The starting design was a 124-residue nanobody (VHH) modelled against a BrnT-like toxin. Every structure and outcome here reflects a computed picture of the interface, not an experiment.

Target sequence: MRIETTTSARDHGINDAEIRIVVSYPALQVPIAARRAGAAPVLFIGPAGANEPYIEVIADLADASVAVVFHAMMLRRQLVASLGLTALLPKNIYGPQRPQRK

Starting design: EVQLVESGGGVVQPGGSLRLSCAASGFTISDYVLYWYRQAAGIERELIASIASNGRAMYVDSVKGRFTISRDNSENTMYLQMNSLRAEDTGLYYCAAQGAAGGGSYFDLDNRYWGQGTLVTVSS

In silico complex, binder last:
Amino acid sequence: MRIETTTSARDHGINDAEIRIVVSYPALQVPIAARRAGAAPVLFIGPAGANEPYIEVIADLADASVAVVFHAMMLRRQLVASLGLTALLPKNIYGPQRPQRK
Amino acid sequence: EVQLVESGGGVVQPGGSLRLSCAASGFTISDYVLYWYRQAAGIERELIASIASNGRAMYVDSVKGRFTISRDNSENTMYLQMNSLRAEDTGLYYCAAQGAAGGGSYFDLDNRYWGQGTLVTVSS
Repeated sequence: MRIETTTSARDHGINDAEIRIVVSYPALQVPIAARRAGAAPVLFIGPAGANEPYIEVIADLADASVAVVFHAMMLRRQLVASLGLTALLPKNIYGPQRPQRK
Repeated sequence: EVQLVESGGGVVQPGGSLRLSCAASGFTISDYVLYWYRQAAGIERELIASIASNGRAMYVDSVKGRFTISRDNSENTMYLQMNSLRAEDTGLYYCAAQGAAGGGSYFDLDNRYWGQGTLVTVSS
């Protein structure tokens, strides 16, 4: 499966290599509601390396041959709590948000 | 008007099987992501499985290989087949459904429909 990234996926300082790692080797992946017909978005959560803080990535998987990543940022506590994922993830996984790119 | 109703809970011995159902009324599940949550005594409600509108399923590690989520859009119903049940699977099982998010947020997960729960007890 190819991974393509949109401009918006880079807005929060997560680079393409990190996105590729998280989508390829997630600690969790959770389907989420689509905003438009035909989309099949999935939330991926995981680190880009051993002992690193976790990253949240959203990709549209409507096409089985390609993951189209449109969101990536350092994992937020509120997202984890809102989805009921707290018990499924290790402790000490959060890090500071990175500078927003322009 | 909108309702999710779980059924199929009960008492079963360790190693046994149960099949839970979540029947929807007041809306059609076709474009919804559907979820199963479990709540053990003294613990917050936690996600255990989900299934997207296209049939893509996710499972948490503690149930992988033992539980199977499925949907039948023609019956407007979701299922959870639970095999090889263990004592730690005891709890109240809820279904939830979420449709397309309005506005500009992909993360508005508080707009889910919830069932009232069905009790599963795994004991000797």

Residues are numbered sequentially along each chain, without an antibody scheme. Binder V33 and Y35 in CDR1, with S50 and M58 in CDR2, gathered around the target strand bearing P31. Framework residues Y37, L47 and V60 met the largely helical target stretch from L83 to L88. In CDR3, Y106 lay against target I32, R35 and F70, F107 against target I58, H71, R76 and L79, and L109 against target L83.

## V33Y/S105Y/L109W

The calculation strongly disfavored V33Y/S105Y/L109W, and the start remained the working design. Binder V33 had rested on target P31 and I32, S105 had grazed target R35, and L109 had met target L83. Three large aromatic side chains may have crowded the interface, but the mutant could not be placed reliably enough to tell.

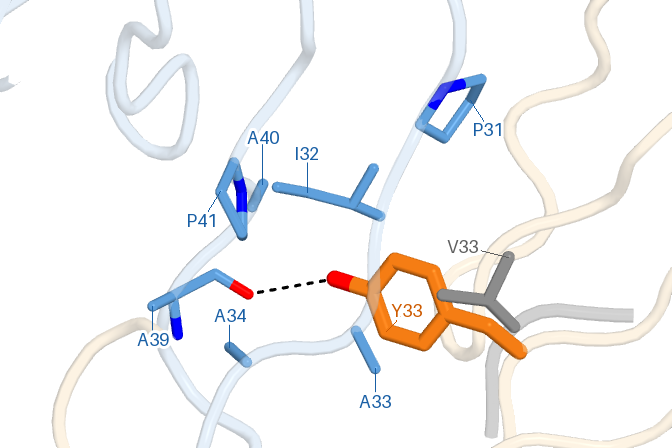
V33Y is shown near target P31, I32 and A33, with the old side chain gray, the new one orange and target residues blue. In every panel, a dashed line is a polar contact in that particular model; the description keeps to bonds found in a majority of the models.

## R56S

R56S left computed binding about the same and was not kept. The CDR2 arginine had leaned on target L61, whereas serine found no lasting partner, suggesting that this contact contributed little.

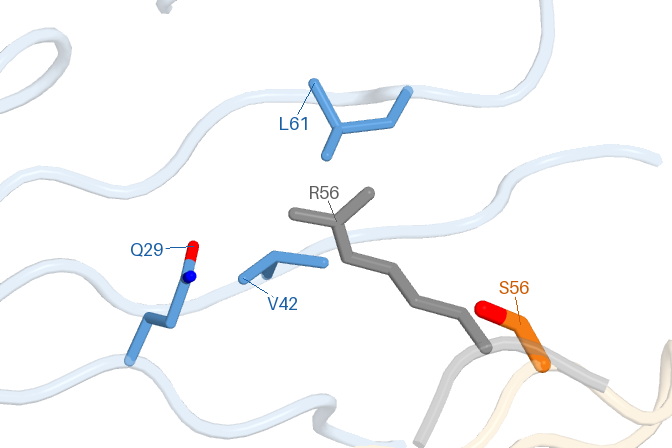
R56S is shown with target Q29, V42 and L61.

## V33M/R56H/G104D

V33M/R56H/G104D ranked lower and was dropped. It altered all three binder loops, at residues that had touched target P31 and I32, L61 and, marginally, R35. The mutant had no dependable pose, so contacts could not identify the cause.

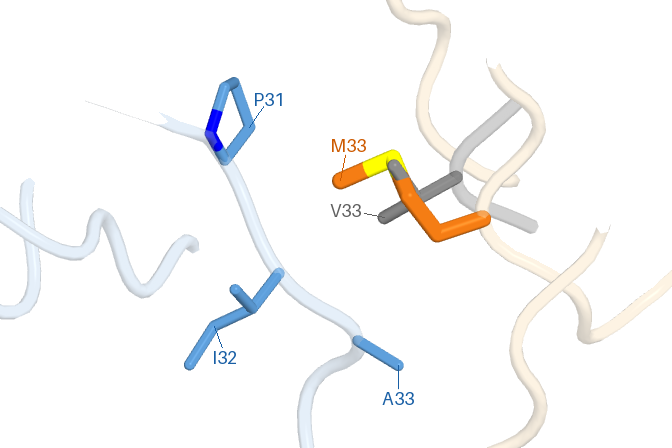
V33M appears beside target P31, I32 and A33.

## A101P

Computed binding went up with A101P, which became the working design. The CDR3 alanine had only skimmed target A33, A34 and R35, while proline settled against R35. Its ring may have supplied a better-fitting surface and stiffened a glycine-rich loop. Elsewhere, binder V33 reached target A33 and binder E44 gained a hydrogen bond to target T86, although binder F107 lost target I58 and L79.

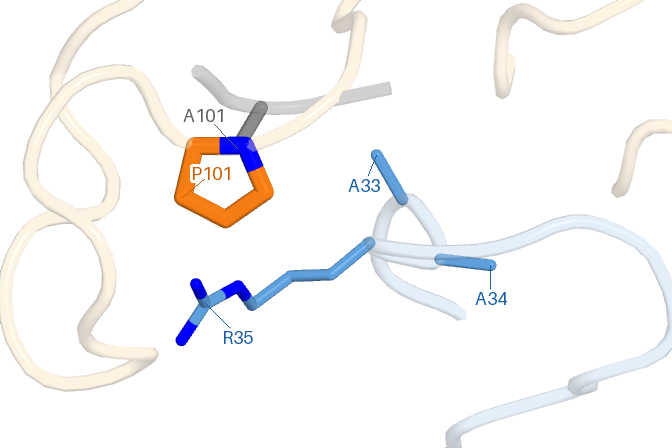
A101P is drawn with target A33, A34 and R35.

## G99N/Y106F/D110E

Predicted affinity was lower for the CDR3 mutant G99N/Y106F/D110E, and it was set aside. Binder Y106 had hydrogen-bonded to the backbone of target R35. Phenylalanine, lacking the hydroxyl, stayed against target R35 and F70 but lost that bond and the contacts with I32 and I58. Binder position 99 remained marginal, and E110 lost a faint contact with target S82. The missing hydroxyl was a plausible cause, though it was not tested alone.

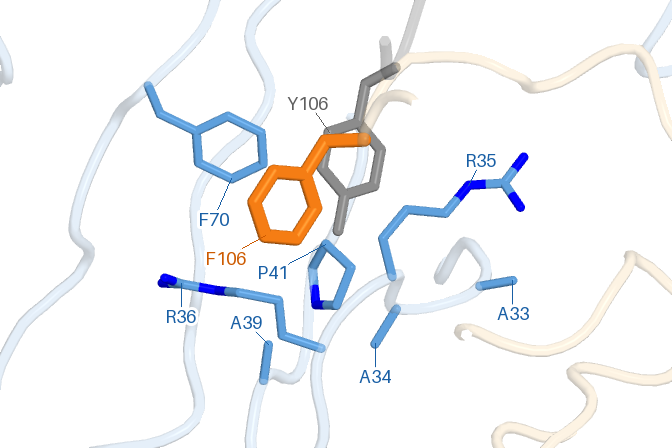
Y106F is shown among target A33, R35 and F70.

## Q98M/P101W/L109W

Q98M/P101W/L109W was predicted to destabilize the complex and was not adopted. Binder M98 added contact with target I32, but W101 merely brushed the target loop where proline had sat, and W109 exchanged target L79 and L83 for S82. Binder Y106 also lost its bond to the target R35 backbone. The tryptophans may have been too bulky for these sites, although the three effects could not be separated.

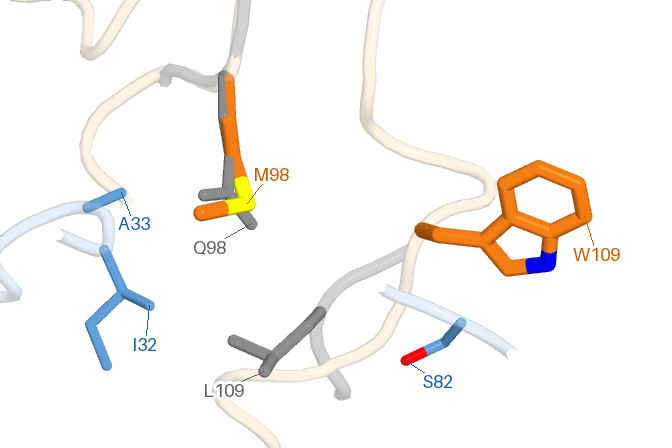
L109W and Q98M appear near target I32, A33 and S82, with the old binder overlaid on the new pose.

## S50N

With S50N, computed binding went down, so serine stayed. The CDR2 asparagine kept the contact with target P31 and added a hydrogen bond to its backbone. However, binder Y35 lost its own bond to that backbone, binder V33 lost P31, and binder M58 lost target V42. The new polar group apparently displaced existing interactions instead of adding to them.

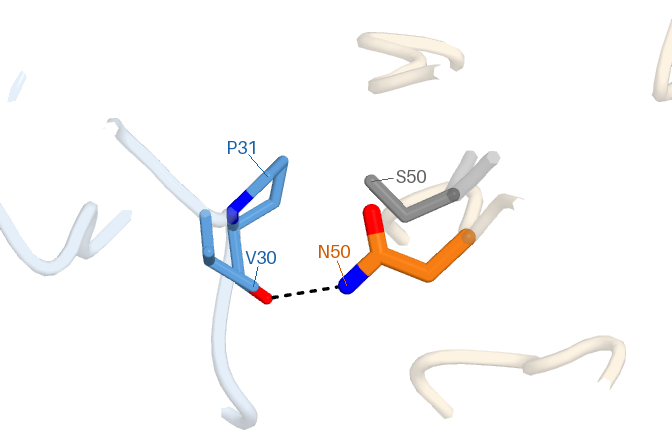
S50N is drawn beside target V30 and P31.

## F107N/D110M/R112L

The CDR3 mutant F107N/D110M/R112L was favored by the calculation, and its changes joined A101P in the working design. Binder N107 gave up the ring's packing against target H12, H71, M73 and R76 but kept a backbone hydrogen bond to R76. Where binder D110 had hardly reached target S82, methionine bonded to it through the backbone and lay against target I32, L79 and L83. Binder L112 touched target L83, as arginine had, and binder Y106 gained a bond to the target A33 backbone. Removing two charges beside a nonpolar patch may have helped, but no single change could be credited.

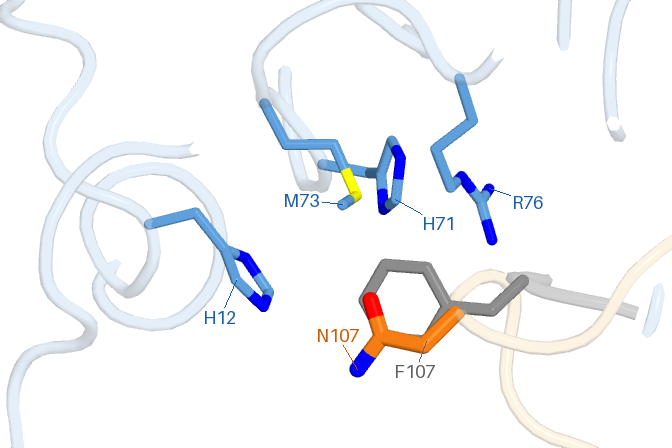
F107N is shown with target H12, H71, M73 and R76.

## M58H

M58H ranked below the working design and was discarded. The CDR2 methionine had spanned target P31 and V42, whereas histidine reached only P31. A flexible, nonpolar chain probably suited these strand residues better than a polar ring.

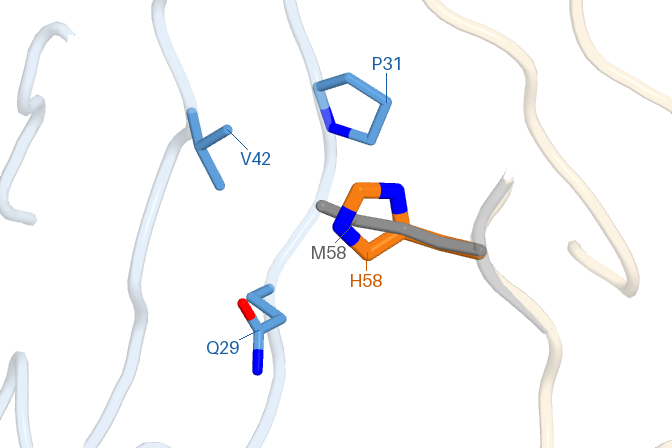
M58H appears with target Q29, P31 and V42.

## N107F/L109A/L112F

The calculation disfavored N107F/L109A/L112F, leaving the working design as it was. The restored binder F107 met target H71 and M73, and F112 still touched target L83, but A109 no longer reached target Q78 and L79. Binder Y106 and M110 also lost their backbone bonds to target R76 and S82, respectively. Shortening residue 109 may have loosened CDR3 from the helix, though the other changes could have contributed.

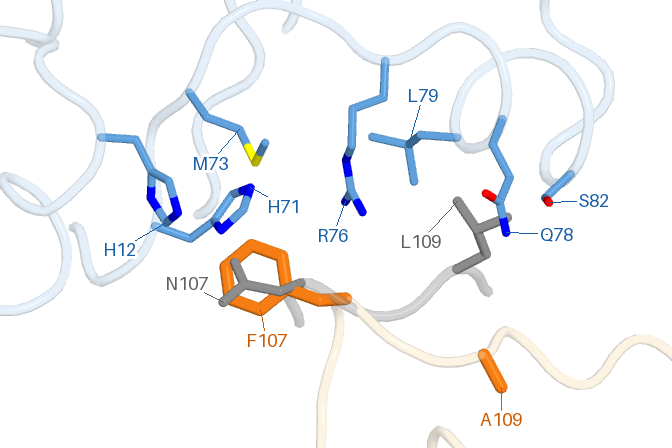
N107F and L109A are drawn with target H71, M73, Q78 and L79.

## M110G

Predicted affinity hardly moved with M110G, and methionine was retained. Glycine lost the contacts with target I32, L79, S82 and L83, while binder L109 picked up target L83 and binder V33 regained target A33. Neighbors may have compensated, and the methionine seemed less important than its extensive contacts implied.

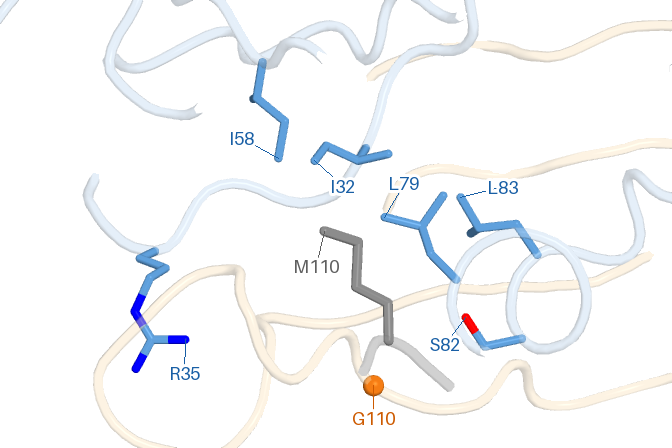
M110G is shown among target I32, L79, S82 and L83.

## A100Y

A100Y ranked level with the working design and was not carried forward. The CDR3 alanine had grazed target A33 and A34, and tyrosine lay against target R35. That added contact brought no evident gain in the prediction.

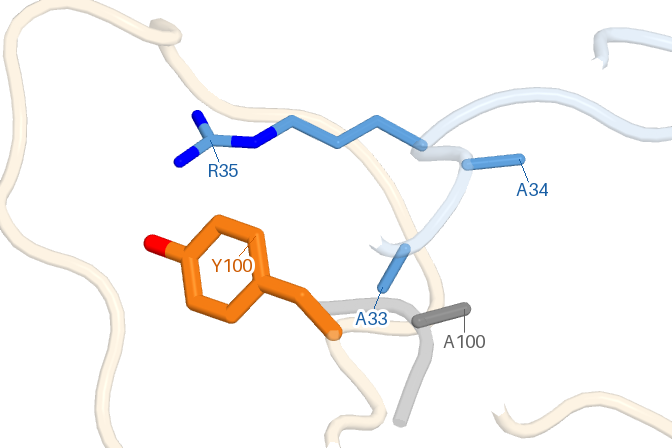
A100Y appears beside target A33, A34 and R35.

## Y106H/L109V/M110Q

Computed binding was essentially unchanged by Y106H/L109V/M110Q, which was not kept. Binder H106 lost target I32, I58 and the tyrosine's backbone bonds, but hydrogen-bonded to target R35 and lay against R35, F70 and H71. Binder V109 preserved the contacts with target Q78 and L79, while Q110 kept only the bond to target S82. A polar ring and a smaller aliphatic residue appeared adequate in this combination, perhaps helped by a new backbone bond from binder G103 to target R35.

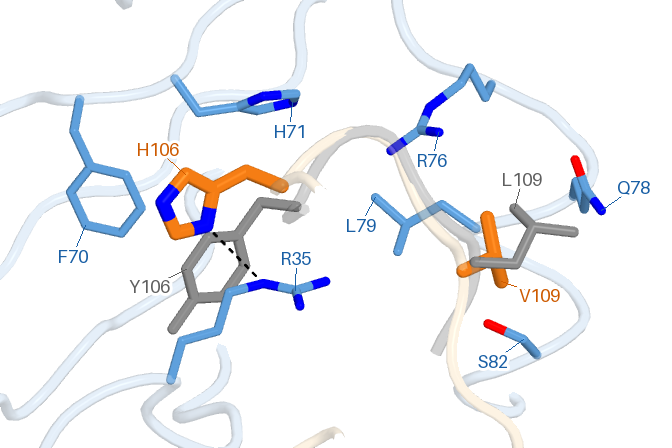
Y106H and L109V are shown with target R35, F70, H71, Q78 and L79.

## V33L/Q98W/D108E

V33L/Q98W/D108E ranked far lower and was rejected. Binder V33 and Q98 had both touched target I32, while binder D108 had only skirted target R76. No trustworthy pose emerged, leaving crowding near I32 as a conjecture. As in the earlier mutants that lost their pose, V33 had been enlarged alongside other changes.

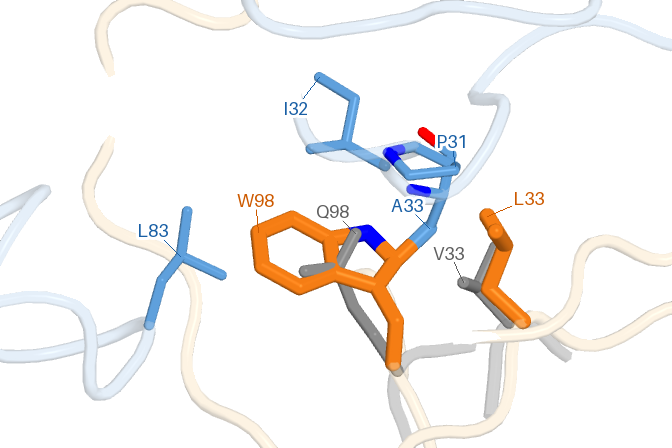
Q98W and V33L are drawn with target P31, I32, A33 and L83.

## Q98L

Q98L was predicted to stabilize the complex and entered the working design. The CDR3 glutamine had touched target I32 and A33 and hydrogen-bonded to the A33 backbone. Leucine gave up that bond and bridged target I32 and L83, while binder V33 gained target A33 and binder M110 lost target L79. A compact nonpolar link between the target's loop and helix probably outweighed the lost bond. Shape may also have mattered, since methionine here had not reached L83 in an earlier combined mutant.

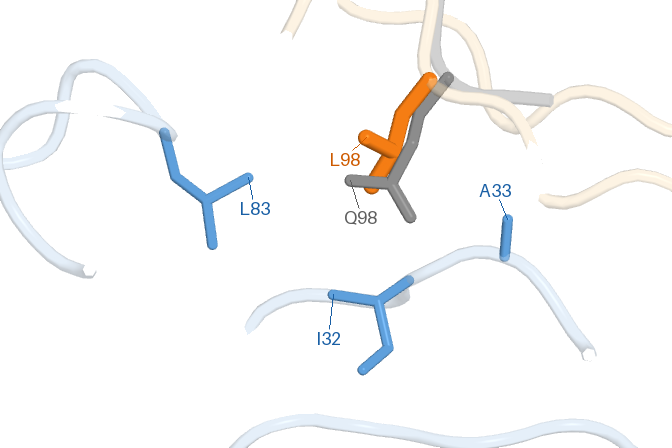
Q98L is shown with target I32, A33 and L83.

## G104D

G104D made no appreciable difference to predicted affinity, so glycine stayed. Both residues hydrogen-bonded to target R35 through the CDR3 backbone, and placing a negative charge near that arginine brought no apparent benefit. This suggested that G104D had not driven the earlier decline of V33M/R56H/G104D, although the background differed.

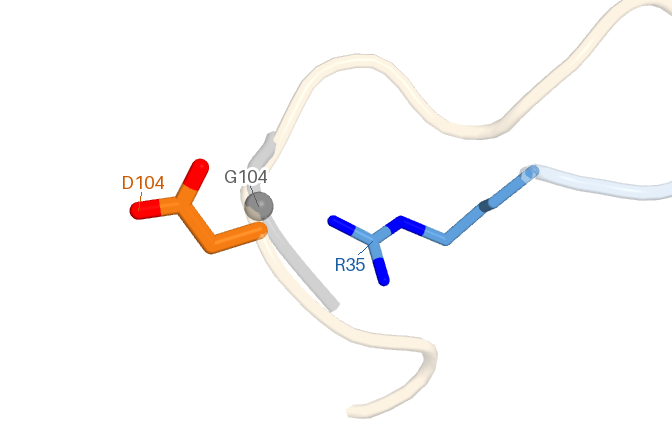
G104D appears next to target R35.

## Y106Q

Computed binding fell sharply with Y106Q, and tyrosine was retained. Glutamine kept only a contact with target R35, losing the packing against I32, I58 and F70 and the hydrogen bonds to A33, R35 and R76. Binder V33, L109 and M110 also lost contacts. The ring probably anchored CDR3 in a way that a flexible polar side chain could not.

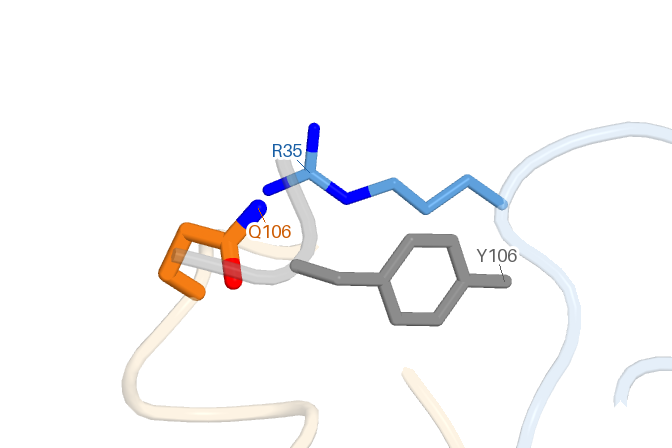
Y106Q is shown beside target R35, with the old binder overlaid on the new pose.

## The final design and the target's preferences

The best design carried Q98L/A101P/F107N/D110M/R112L, all in CDR3. It ranked far above the start, and its interface was predicted with confidence.

Final design: EVQLVESGGGVVQPGGSLRLSCAASGFTISDYVLYWYRQAAGIERELIASIASNGRAMYVDSVKGRFTISRDNSENTMYLQMNSLRAEDTGLYYCAALGAPGGGSYNDLMNLYWGQGTLVTVSS

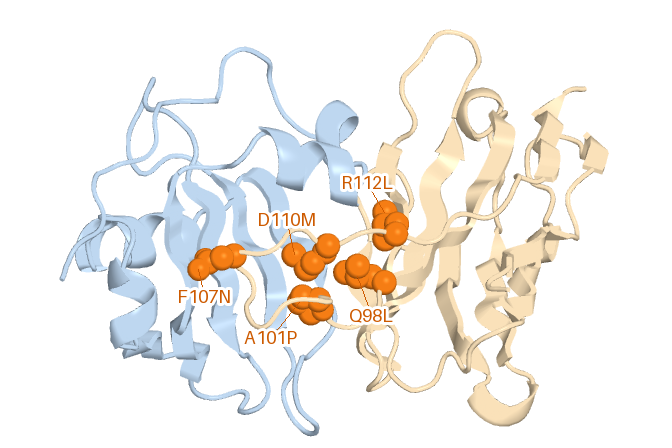
The whole final complex is shown with the target pale blue, the binder pale orange and the side chains that differ from the start as orange spheres.

The predictions favored a binder that held the target's P31–R35 segment together with the helical surface around L79 and L83. Binder position 106 appeared to need a ring able to hydrogen-bond: tyrosine served, and histidine was tolerated in combination. Proline at 101 against target R35 and leucine at 98 between target I32 and L83 each raised predicted affinity alone. N107, M110 and L112 were favored as a group, although M110 could be replaced without clear cost. A medium-sized aliphatic residue at 109 seemed to suit the target helix.

Along the target strand, the calculation preferred a small serine at binder position 50, which left the hydrogen bond from binder Y35 intact, and methionine over histidine at 58. Framework Y37, E44, L47 and V60 also contacted the target but were never varied. Single changes at binder positions 56, 100 and 104 made little difference. The predictions argued against removing the ring at 106 or adding a competing polar group at 50. Less certainly, because these came only in combined mutants, they also argued against enlarging binder V33 or placing tryptophan at 98, 101 or 109.